# A nanobody against a bacterial MIP18 family-like domain

The binder covered the C-terminal end of a bacterial MIP18 family-like domain-containing protein, a surface made of short helical segments, the hydrophobic tail that follows them and neighbouring loops. All structures and binding outcomes here came from computational prediction, and none was measured experimentally.

Target sequence: MSDKLPEEVIPLAESGGERQPEAKRTDGKSHVDSAPGDTTDLLKESVVAALKTVYDPEIPVNIYELGLIYNIIIDEDQNVHVDMTLTSPACPAAQELPAAARRSIEHIQEVKSAHIEIVFDPPWGPDKMSDVAKVELGFM

Starting nanobody (VHH) sequence: QVQLQESGGGLVQAGGSLRLSCAASGSTSGIGAMGWYRQAPGKQREFVAISSIRYTFYAGSVKGRFTISRDNAKNTVYLQMNSLEPEDTAVYYCNVYIGRRFYWGQGTQVTVSA

Predicted complex (target, then binder):
Amino acid sequence: MSDKLPEEVIPLAESGGERQPEAKRTDGKSHVDSAPGDTTDLLKESVVAALKTVYDPEIPVNIYELGLIYNIIIDEDQNVHVDMTLTSPACPAAQELPAAARRSIEHIQEVKSAHIEIVFDPPWGPDKMSDVAKVELGFM
Amino acid sequence: QVQLQESGGGLVQAGGSLRLSCAASGSTSGIGAMGWYRQAPGKQREFVAISSIRYTFYAGSVKGRFTISRDNAKNTVYLQMNSLEPEDTAVYYCNVYIGRRFYWGQGTQVTVSA
């Protein structure tokens, strides 16, 4: 058995993906002050928004909600590095999706450069998708 | 309250074929996606194939060789496994979404001999 998944249950409370700390979405709780000096956090939000504009050509879900983005690193000079995967190594969009992702990030004014690295470990699977994507695709 | 009954596993020579099936019974109103994962000895469980009502996904390692299909009237999902390789040896687990809950079967062994 793969590590004790209970037969009846993978309750939502246990699938910790849903419990991302609501870092915040807010305008209020933090007070204005979540902005100054937090250029990297704001830029990361912009990078995520840009990636949400890029769609897989076979699956009508953006690449971020589809779970193709494994890592986003932004250095002190605002160079962006993204580890990205594909739904399979033989995906027909293997050249176009990374290029579209890079262009979407490069359009952000504060970004100095963007680099997309394609990785296949771990292999992508549908458990990488957000709940929003799962609902859109008829899983849930 | 939901029971998953897997069948179709066994021993087969490389290059051969098997067809797995998994029938869901009990409180099955609202089944969404149904699919298959597998776990080889000493490895973590990995995704194989899954089908929602409208979309189908395969792991890259099985695409072109395996075909998932469903019979919604019987709440049953199938996995046709062709061109089997020794690396396909694993316990195969059926899984289903009902609502936001994800249920697993107990697994069926597939062994592919060289």
């Amino acid at each position: 058995m793969s590590d004790k998944l209970p037969e009846e249950v993978i309750p939502l409370a246990e699938s910790g993906g849903e419990r991302q700390p609501e870092a915040k979405r807010t305008d209020g709780k933090s007070h204005v002050d979540s902005a100054p000096g937090d250029t990297t956090d704001l830029l990361k939000e912009s990078v995520v928004a840009a990636l949400k504009t890029v769609y897989d050509p076979e699956i009508p879900v953006n690449i971020y909600e589809l779970g193709l983005i494994y890592n986003i690193i932004i250095d002190e000079d605002q160079n962006v590095h993204v580890d990205m995967t594909l739904t399979s190594p033989a995906c027909p969009a293997a050249q176009e999706l990374p290029a579209a992702a890079r262009r979407s990030i490069e359009h952000i004014q504060e970004v100095k450069s963007a680099h997309i690295e394609i990785v296949f470990d771990p292999p992508w699977g549908p458990d990488k998708m957000s709940d929003v994507a799962k609902v859109e695709l008829g899983f849930m | 309250q939901v029971q998953l009954q897997e069948s179709g596993g066994g021993l087969v020579q490389a290059g051969g074929s098997l067809r797995l099936s998994c029938a869901a019974s009990g409180s099955t109103s609202g089944i969404g996606a149904m699919g298959w994962y597998r776990q080889a000895p000493g490895k973590q469980r990995e995704f194989v194939a899954i089908s929602s009502i409208r979309y189908t996904f395969y792991a890259g390692s099985v695409k072109g060789r395996f075909t998932i299909s469903r019979d919604n009237a019987k709440n049953t999902v199938y996995l046709q496994m062709n061109s089997l390789e020794p690396e396909d040896t694993a316990v195969y687990y059926c899984n289903v979404y009902i609502g936001r809950r994800f249920y697993w079967g107990q697994g069926t062994q597939v062994t592919v001999s060289a």

Residues are numbered sequentially along each chain, not by an antibody scheme. Each round made a mutation in the baseline, the best design up to that point, and was compared with it.

## The CDRs around the target's tail

Round 1 modelled Y97->D in CDR3, which appeared to impair binding severely. The tyrosine had rested against target K134, F139 and M140, whereas the aspartate variant could not be placed reliably. Trading a broad ring for a short, charged group probably removed cover from this largely nonpolar patch.

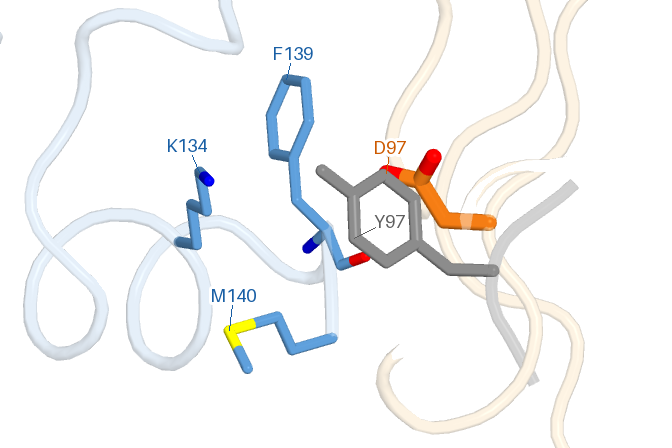
Y97->D beside target K134, F139 and M140, with the old side chain in gray, the new one in orange and target residues in blue. Here and below, any dashes link polar atoms that lie close in one sampled model; the text follows the consensus of the predictions, so the two can differ.

Round 2, F57->N in CDR2, was a large predicted regression from the baseline. The phenylalanine had sat among target I59, L137 and F139, and no dependable complex emerged without it. A small polar amide was likely a poor partner for these hydrophobic side chains.

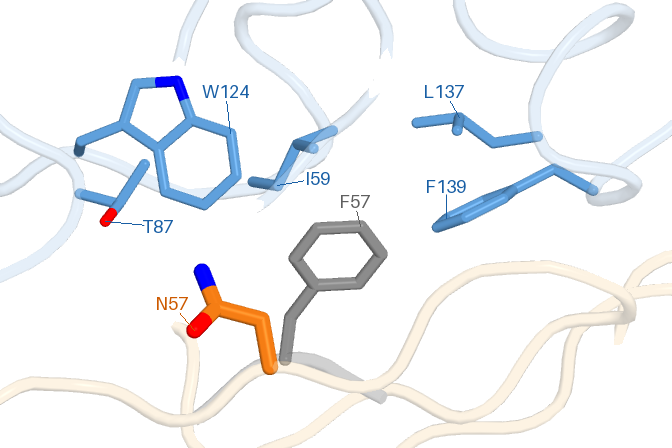
F57->N, overlaid on the baseline pose, with target I59, T87, W124, L137 and F139.

In round 3, predicted binding by the I53->S variant trailed the baseline by a wide margin. This CDR2 isoleucine had only grazed target G138, yet the serine variant had no convincing binding mode. So faint a contact did not explain the loss.

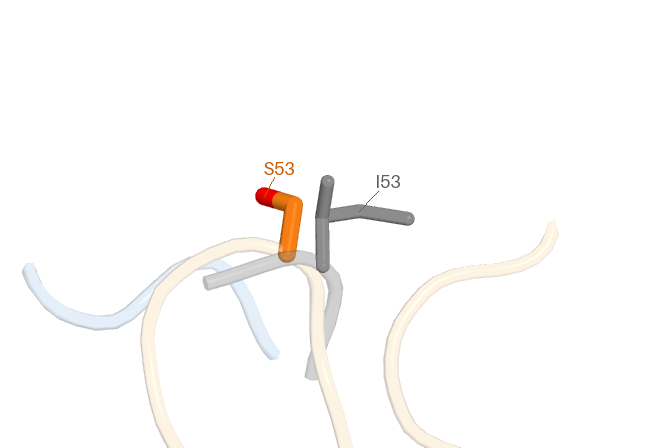
I53->S, overlaid on the baseline pose, with no target residue near enough to draw.

Following R54->K in round 4, the complex was predicted to be more stable. The CDR2 arginine had hydrogen-bonded to the backbone of target E136, while the lysine lay against target L137 and G138. The slimmer side chain may have fitted the tail better while keeping the positive charge. K54 was carried forward.

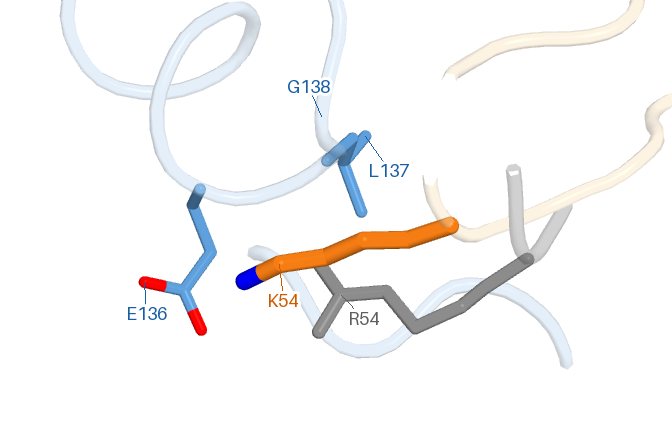
R54->K beside target E136, L137 and G138.

Round 5 built G32->E from the new baseline, and it was predicted to be much the weaker binder. The CDR1 glycine had brushed target G138 and F139, and the glutamate variant found no reliable pose. A charged side chain may have crowded the tail, or the loop may have needed glycine's flexibility.

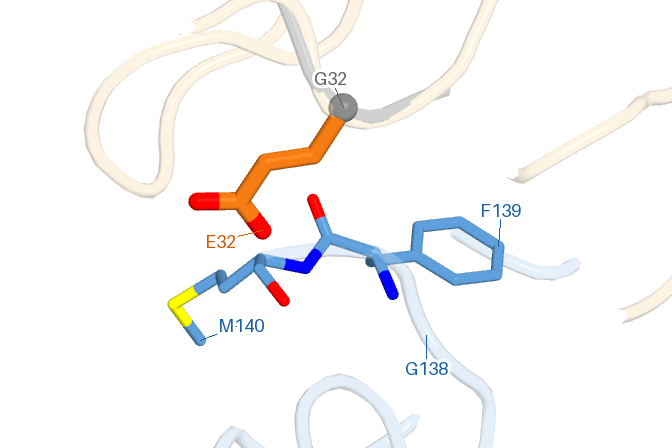
G32->E, overlaid on the baseline pose, with target G138, F139 and M140.

Round 6 modelled I53->T, which appeared to leave binding about the same. In this baseline, I53 touched target G138 and shared a backbone-to-backbone hydrogen bond with it. Threonine kept that bond and added a side-chain bond to the same backbone. Main-chain pairing needs no particular side chain, which could explain the tolerance, though not the earlier serine result. I53 stayed.

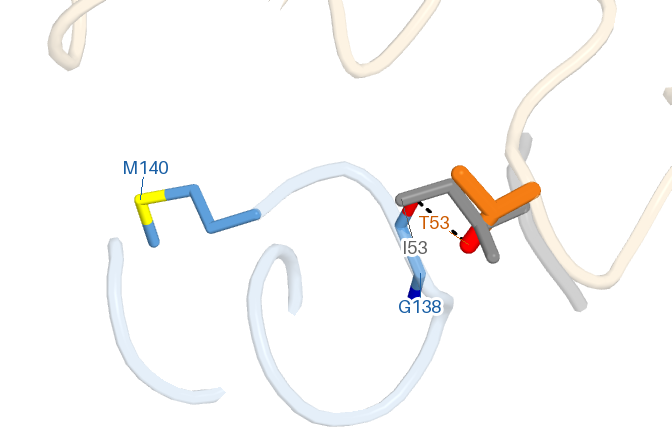
I53->T beside target G138 and M140.

## CDR3 and the residues facing target F139

Round 7, Y97->N, was a predicted regression. Asparagine hardly reached target F139, where tyrosine had covered K134, F139 and M140. The binder shifted and gained a backbone hydrogen bond between its A33 and target F139, but its Y37 lost hold of target D127 and its Q44 of target D121. As with aspartate, the short side chain seemed unable to replace the ring.

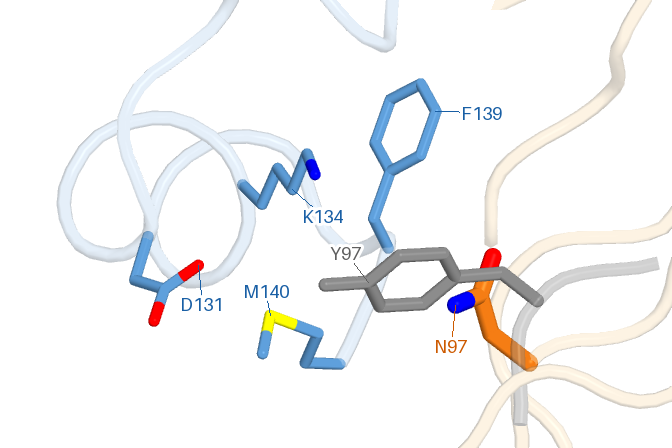
Y97->N among target D131, K134, F139 and M140.

In round 8, predicted binding by the R100->K variant resembled that of the baseline. Both side chains leaned on target M140 from CDR3. Arginine's salt bridge to target D131 in the starting design was absent from this baseline, and a long, flexible, positive residue of either kind seemed adequate. R100 was retained.

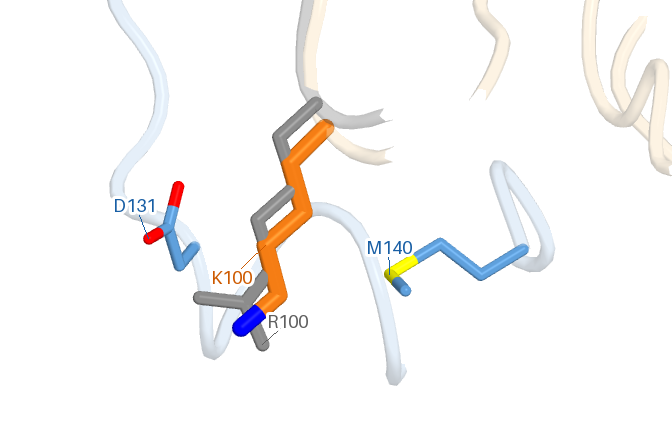
R100->K beside target D131 and M140.

Following A33->F in round 9, the modelled complex was far less stable. The CDR1 alanine had fitted against target F139, and the phenylalanine variant gave no trustworthy pose. There was probably too little room for another ring, however well it suited the hydrophobic surroundings.

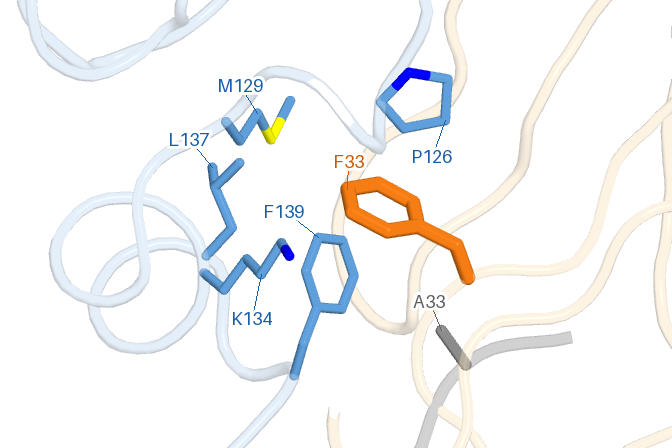
A33->F among target P126, M129, K134, L137 and F139.

The F57->D variant of round 10 was predicted to be much the weaker binder. F57 had been in contact with target I59 and L137, and the variant could not be positioned with confidence. Together with the asparagine result, this suggested that the site needed nonpolar bulk, with the cost of burying a charge a possible added penalty.

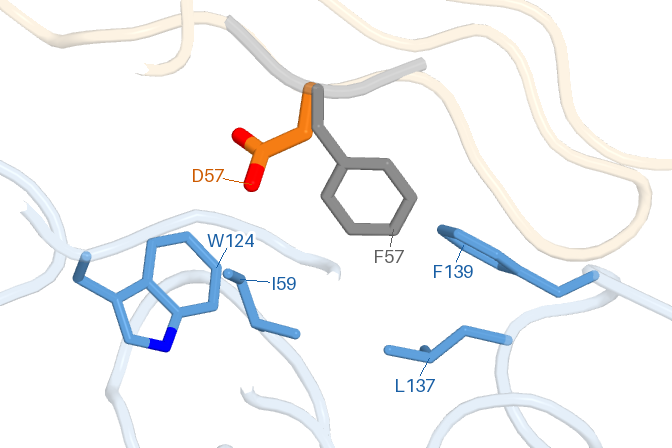
F57->D, overlaid on the baseline pose, with target I59, W124, L137 and F139.

Round 11 modelled R100->Y, which appeared to impair binding sharply. Arginine had rested on target M140, and no credible complex formed with tyrosine. Since lysine had been tolerated, the position may have needed flexibility, or a positive charge near target D131.

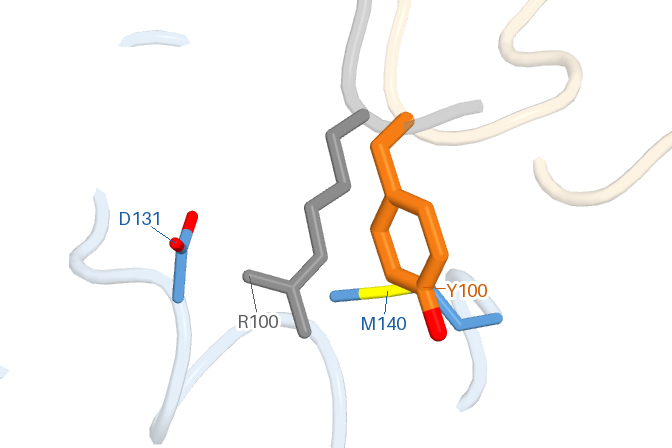
R100->Y, overlaid on the baseline pose, with target D131 and M140.

## The surface around target P126 and D127

Round 12, I50->F in CDR2, was a predicted step back from the baseline. Phenylalanine touched target P126 and F139 just as isoleucine had, but the binder moved, breaking hydrogen bonds from its Q44 to target D121 and from its I53 backbone to target G138. The larger ring may have nudged the partners out of register.

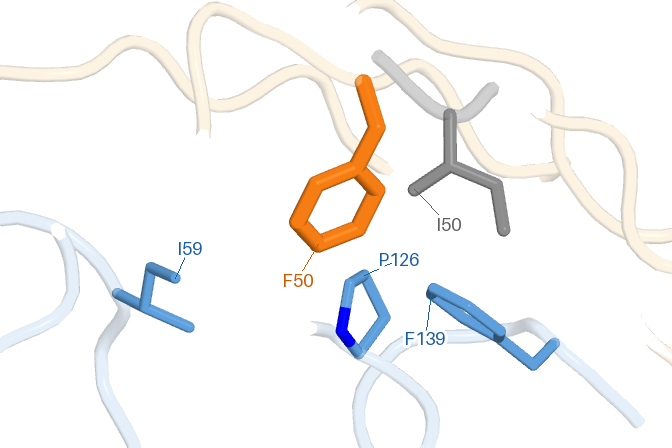
I50->F among target I59, P126 and F139.

In round 13, predicted binding by the F102->Q variant far surpassed that of the baseline. The CDR3 phenylalanine had pressed against target D127, K134 and F139, while glutamine only skimmed target R19 and D127. As the pose shifted, binder A33 gained a backbone hydrogen bond with target F139, and binder F57 reached target W124. Contacts were lost between binder Q44, E46 and K54 and target D121, P123 and G138, respectively.

The ring may have been propping the binder away from a better fit, and a polar amide may have been more comfortable beside an aspartate. Q102 joined K54 in the baseline.

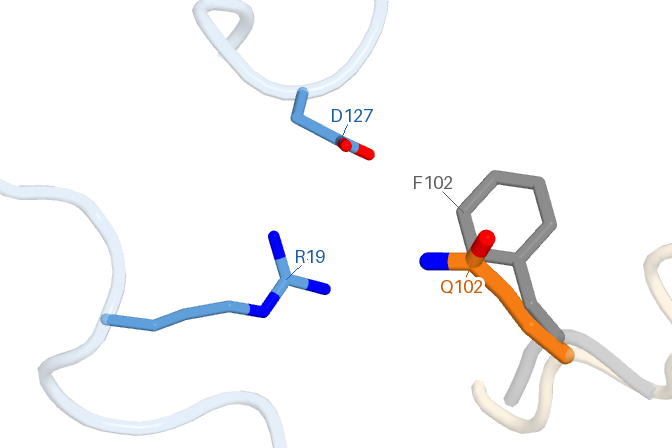
F102->Q near target R19 and D127, with the previous binder overlaid on the new pose.

## CDR2 along the tail and nearby loops

Following I53->R in round 14, the complex was predicted to be about equally stable. Isoleucine made only a glancing contact with target G138 in this baseline. In a shifted pose, arginine lay against G138, paired with it backbone to backbone and hydrogen-bonded to the backbone of target M140. The extra contacts brought no clear gain, so I53 remained.

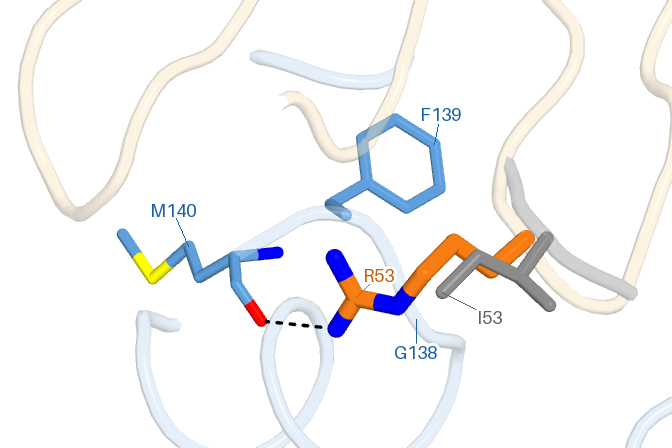
I53->R beside target G138, F139 and M140.

Round 15 built I50->M from the baseline, and it was predicted to be the weaker binder. Methionine kept the contact with target F139 but lost P126. The pose moved, and binder K54 regained target G138 while binder F57 left target W124. With both methionine and phenylalanine faring worse, isoleucine's compact, branched shape seemed to matter beyond its hydrophobicity.

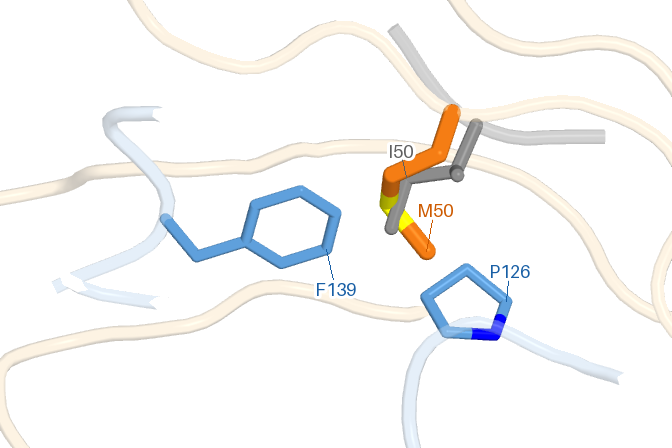
I50->M beside target P126 and F139.

Round 16 modelled Y58->I, which appeared to leave binding essentially unaffected. Either side chain made only marginal contact with target T87, although the pose shifted. This CDR2 position probably contributed little to the interface, and Y58 was kept.

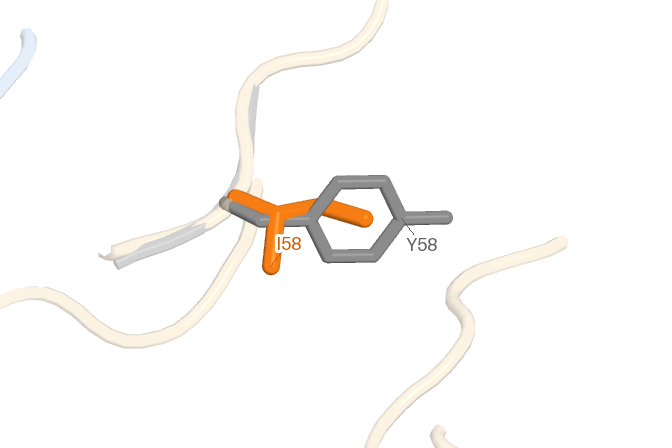
Y58->I, with no target residue near enough to draw.

Round 17, Y55->I in CDR2, was a predicted improvement on the baseline. Tyrosine had touched target P60 and L137, whereas isoleucine touched only L137 in an adjusted pose. The smaller hydrophobe may have let the loop settle better, though the contacts alone did not account for the gain. I55 was carried forward.

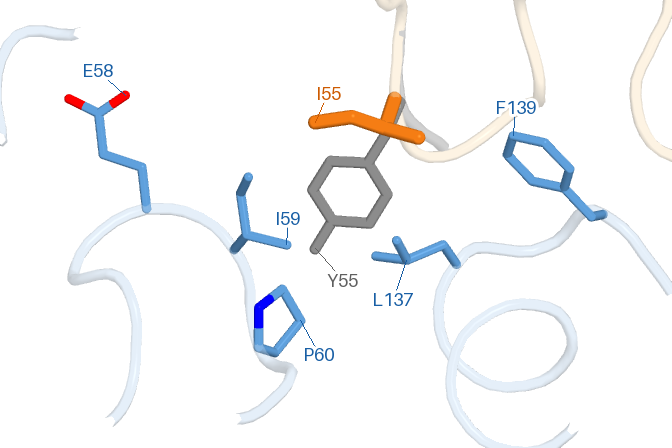
Y55->I among target E58, I59, P60, L137 and F139.

In round 18, predicted binding by the K54->L variant fell far behind the baseline. Lysine had hydrogen-bonded to the backbone of target E136 and lain against L137. The leucine variant adopted a different pose, with L54 against target D56, P57 and L97 and its backbone bonded to target T87. Unlike arginine and lysine, leucine has no charge or side-chain donor, which may have cost the loop its hold on the tail.

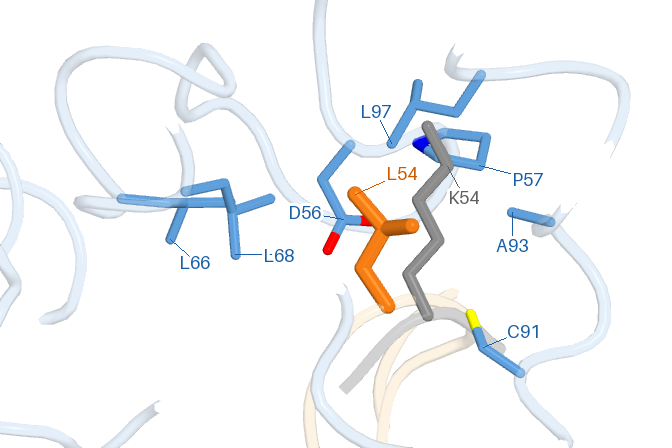
K54->L among target D56, P57, L66, L68, C91, A93 and L97, with the previous binder overlaid on the new pose.

## What this target wants from a binder

The best design was R54->K + Y55->I + F102->Q. It had a confidently modelled interface and was predicted to bind far better than the starting nanobody.

Final sequence: QVQLQESGGGLVQAGGSLRLSCAASGSTSGIGAMGWYRQAPGKQREFVAISSIKITFYAGSVKGRFTISRDNAKNTVYLQMNSLEPEDTAVYYCNVYIGRRQYWGQGTQVTVSA

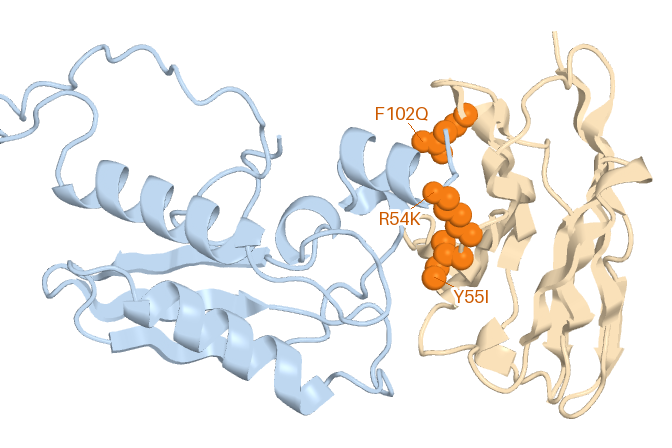
The final complex, with the target in pale blue, the binder in pale orange and the side chains that differ from the start as orange spheres.

The predictions favored a close hydrophobic fit around target F139, supplied by the binder's small A33, branched I50 and aromatic F57 and Y97. F57 also reached target I59, T87, W124, M129 and L137, while Y97 covered target K134. Isoleucine was preferred to tyrosine at binder position 55, beside target L137.

Polar contacts framed this core. Binder A33, S52 and K54 hydrogen-bonded to the backbone of target F139, L137 and E136, respectively, and binder R100 formed a salt bridge with target D131. Long, positive side chains suited positions 54 and 100, with lysine preferred at 54. In the framework, F47 lay on target G125 and P126, and Y37 and K63 bonded to target D127 and S88, though none of these was varied.

The predictions disfavored short polar or acidic residues at binder positions 57 and 97, glutamate at 32, phenylalanine at 33, phenylalanine or methionine at 50, leucine at 54 and tyrosine at 100. Position 58 accepted isoleucine, and 53 accepted threonine or arginine, although serine fared badly there in the starting design. More contact was not always better: the largest predicted gain came at position 102, where an aromatic ring gave way to a glutamine that scarcely met the target.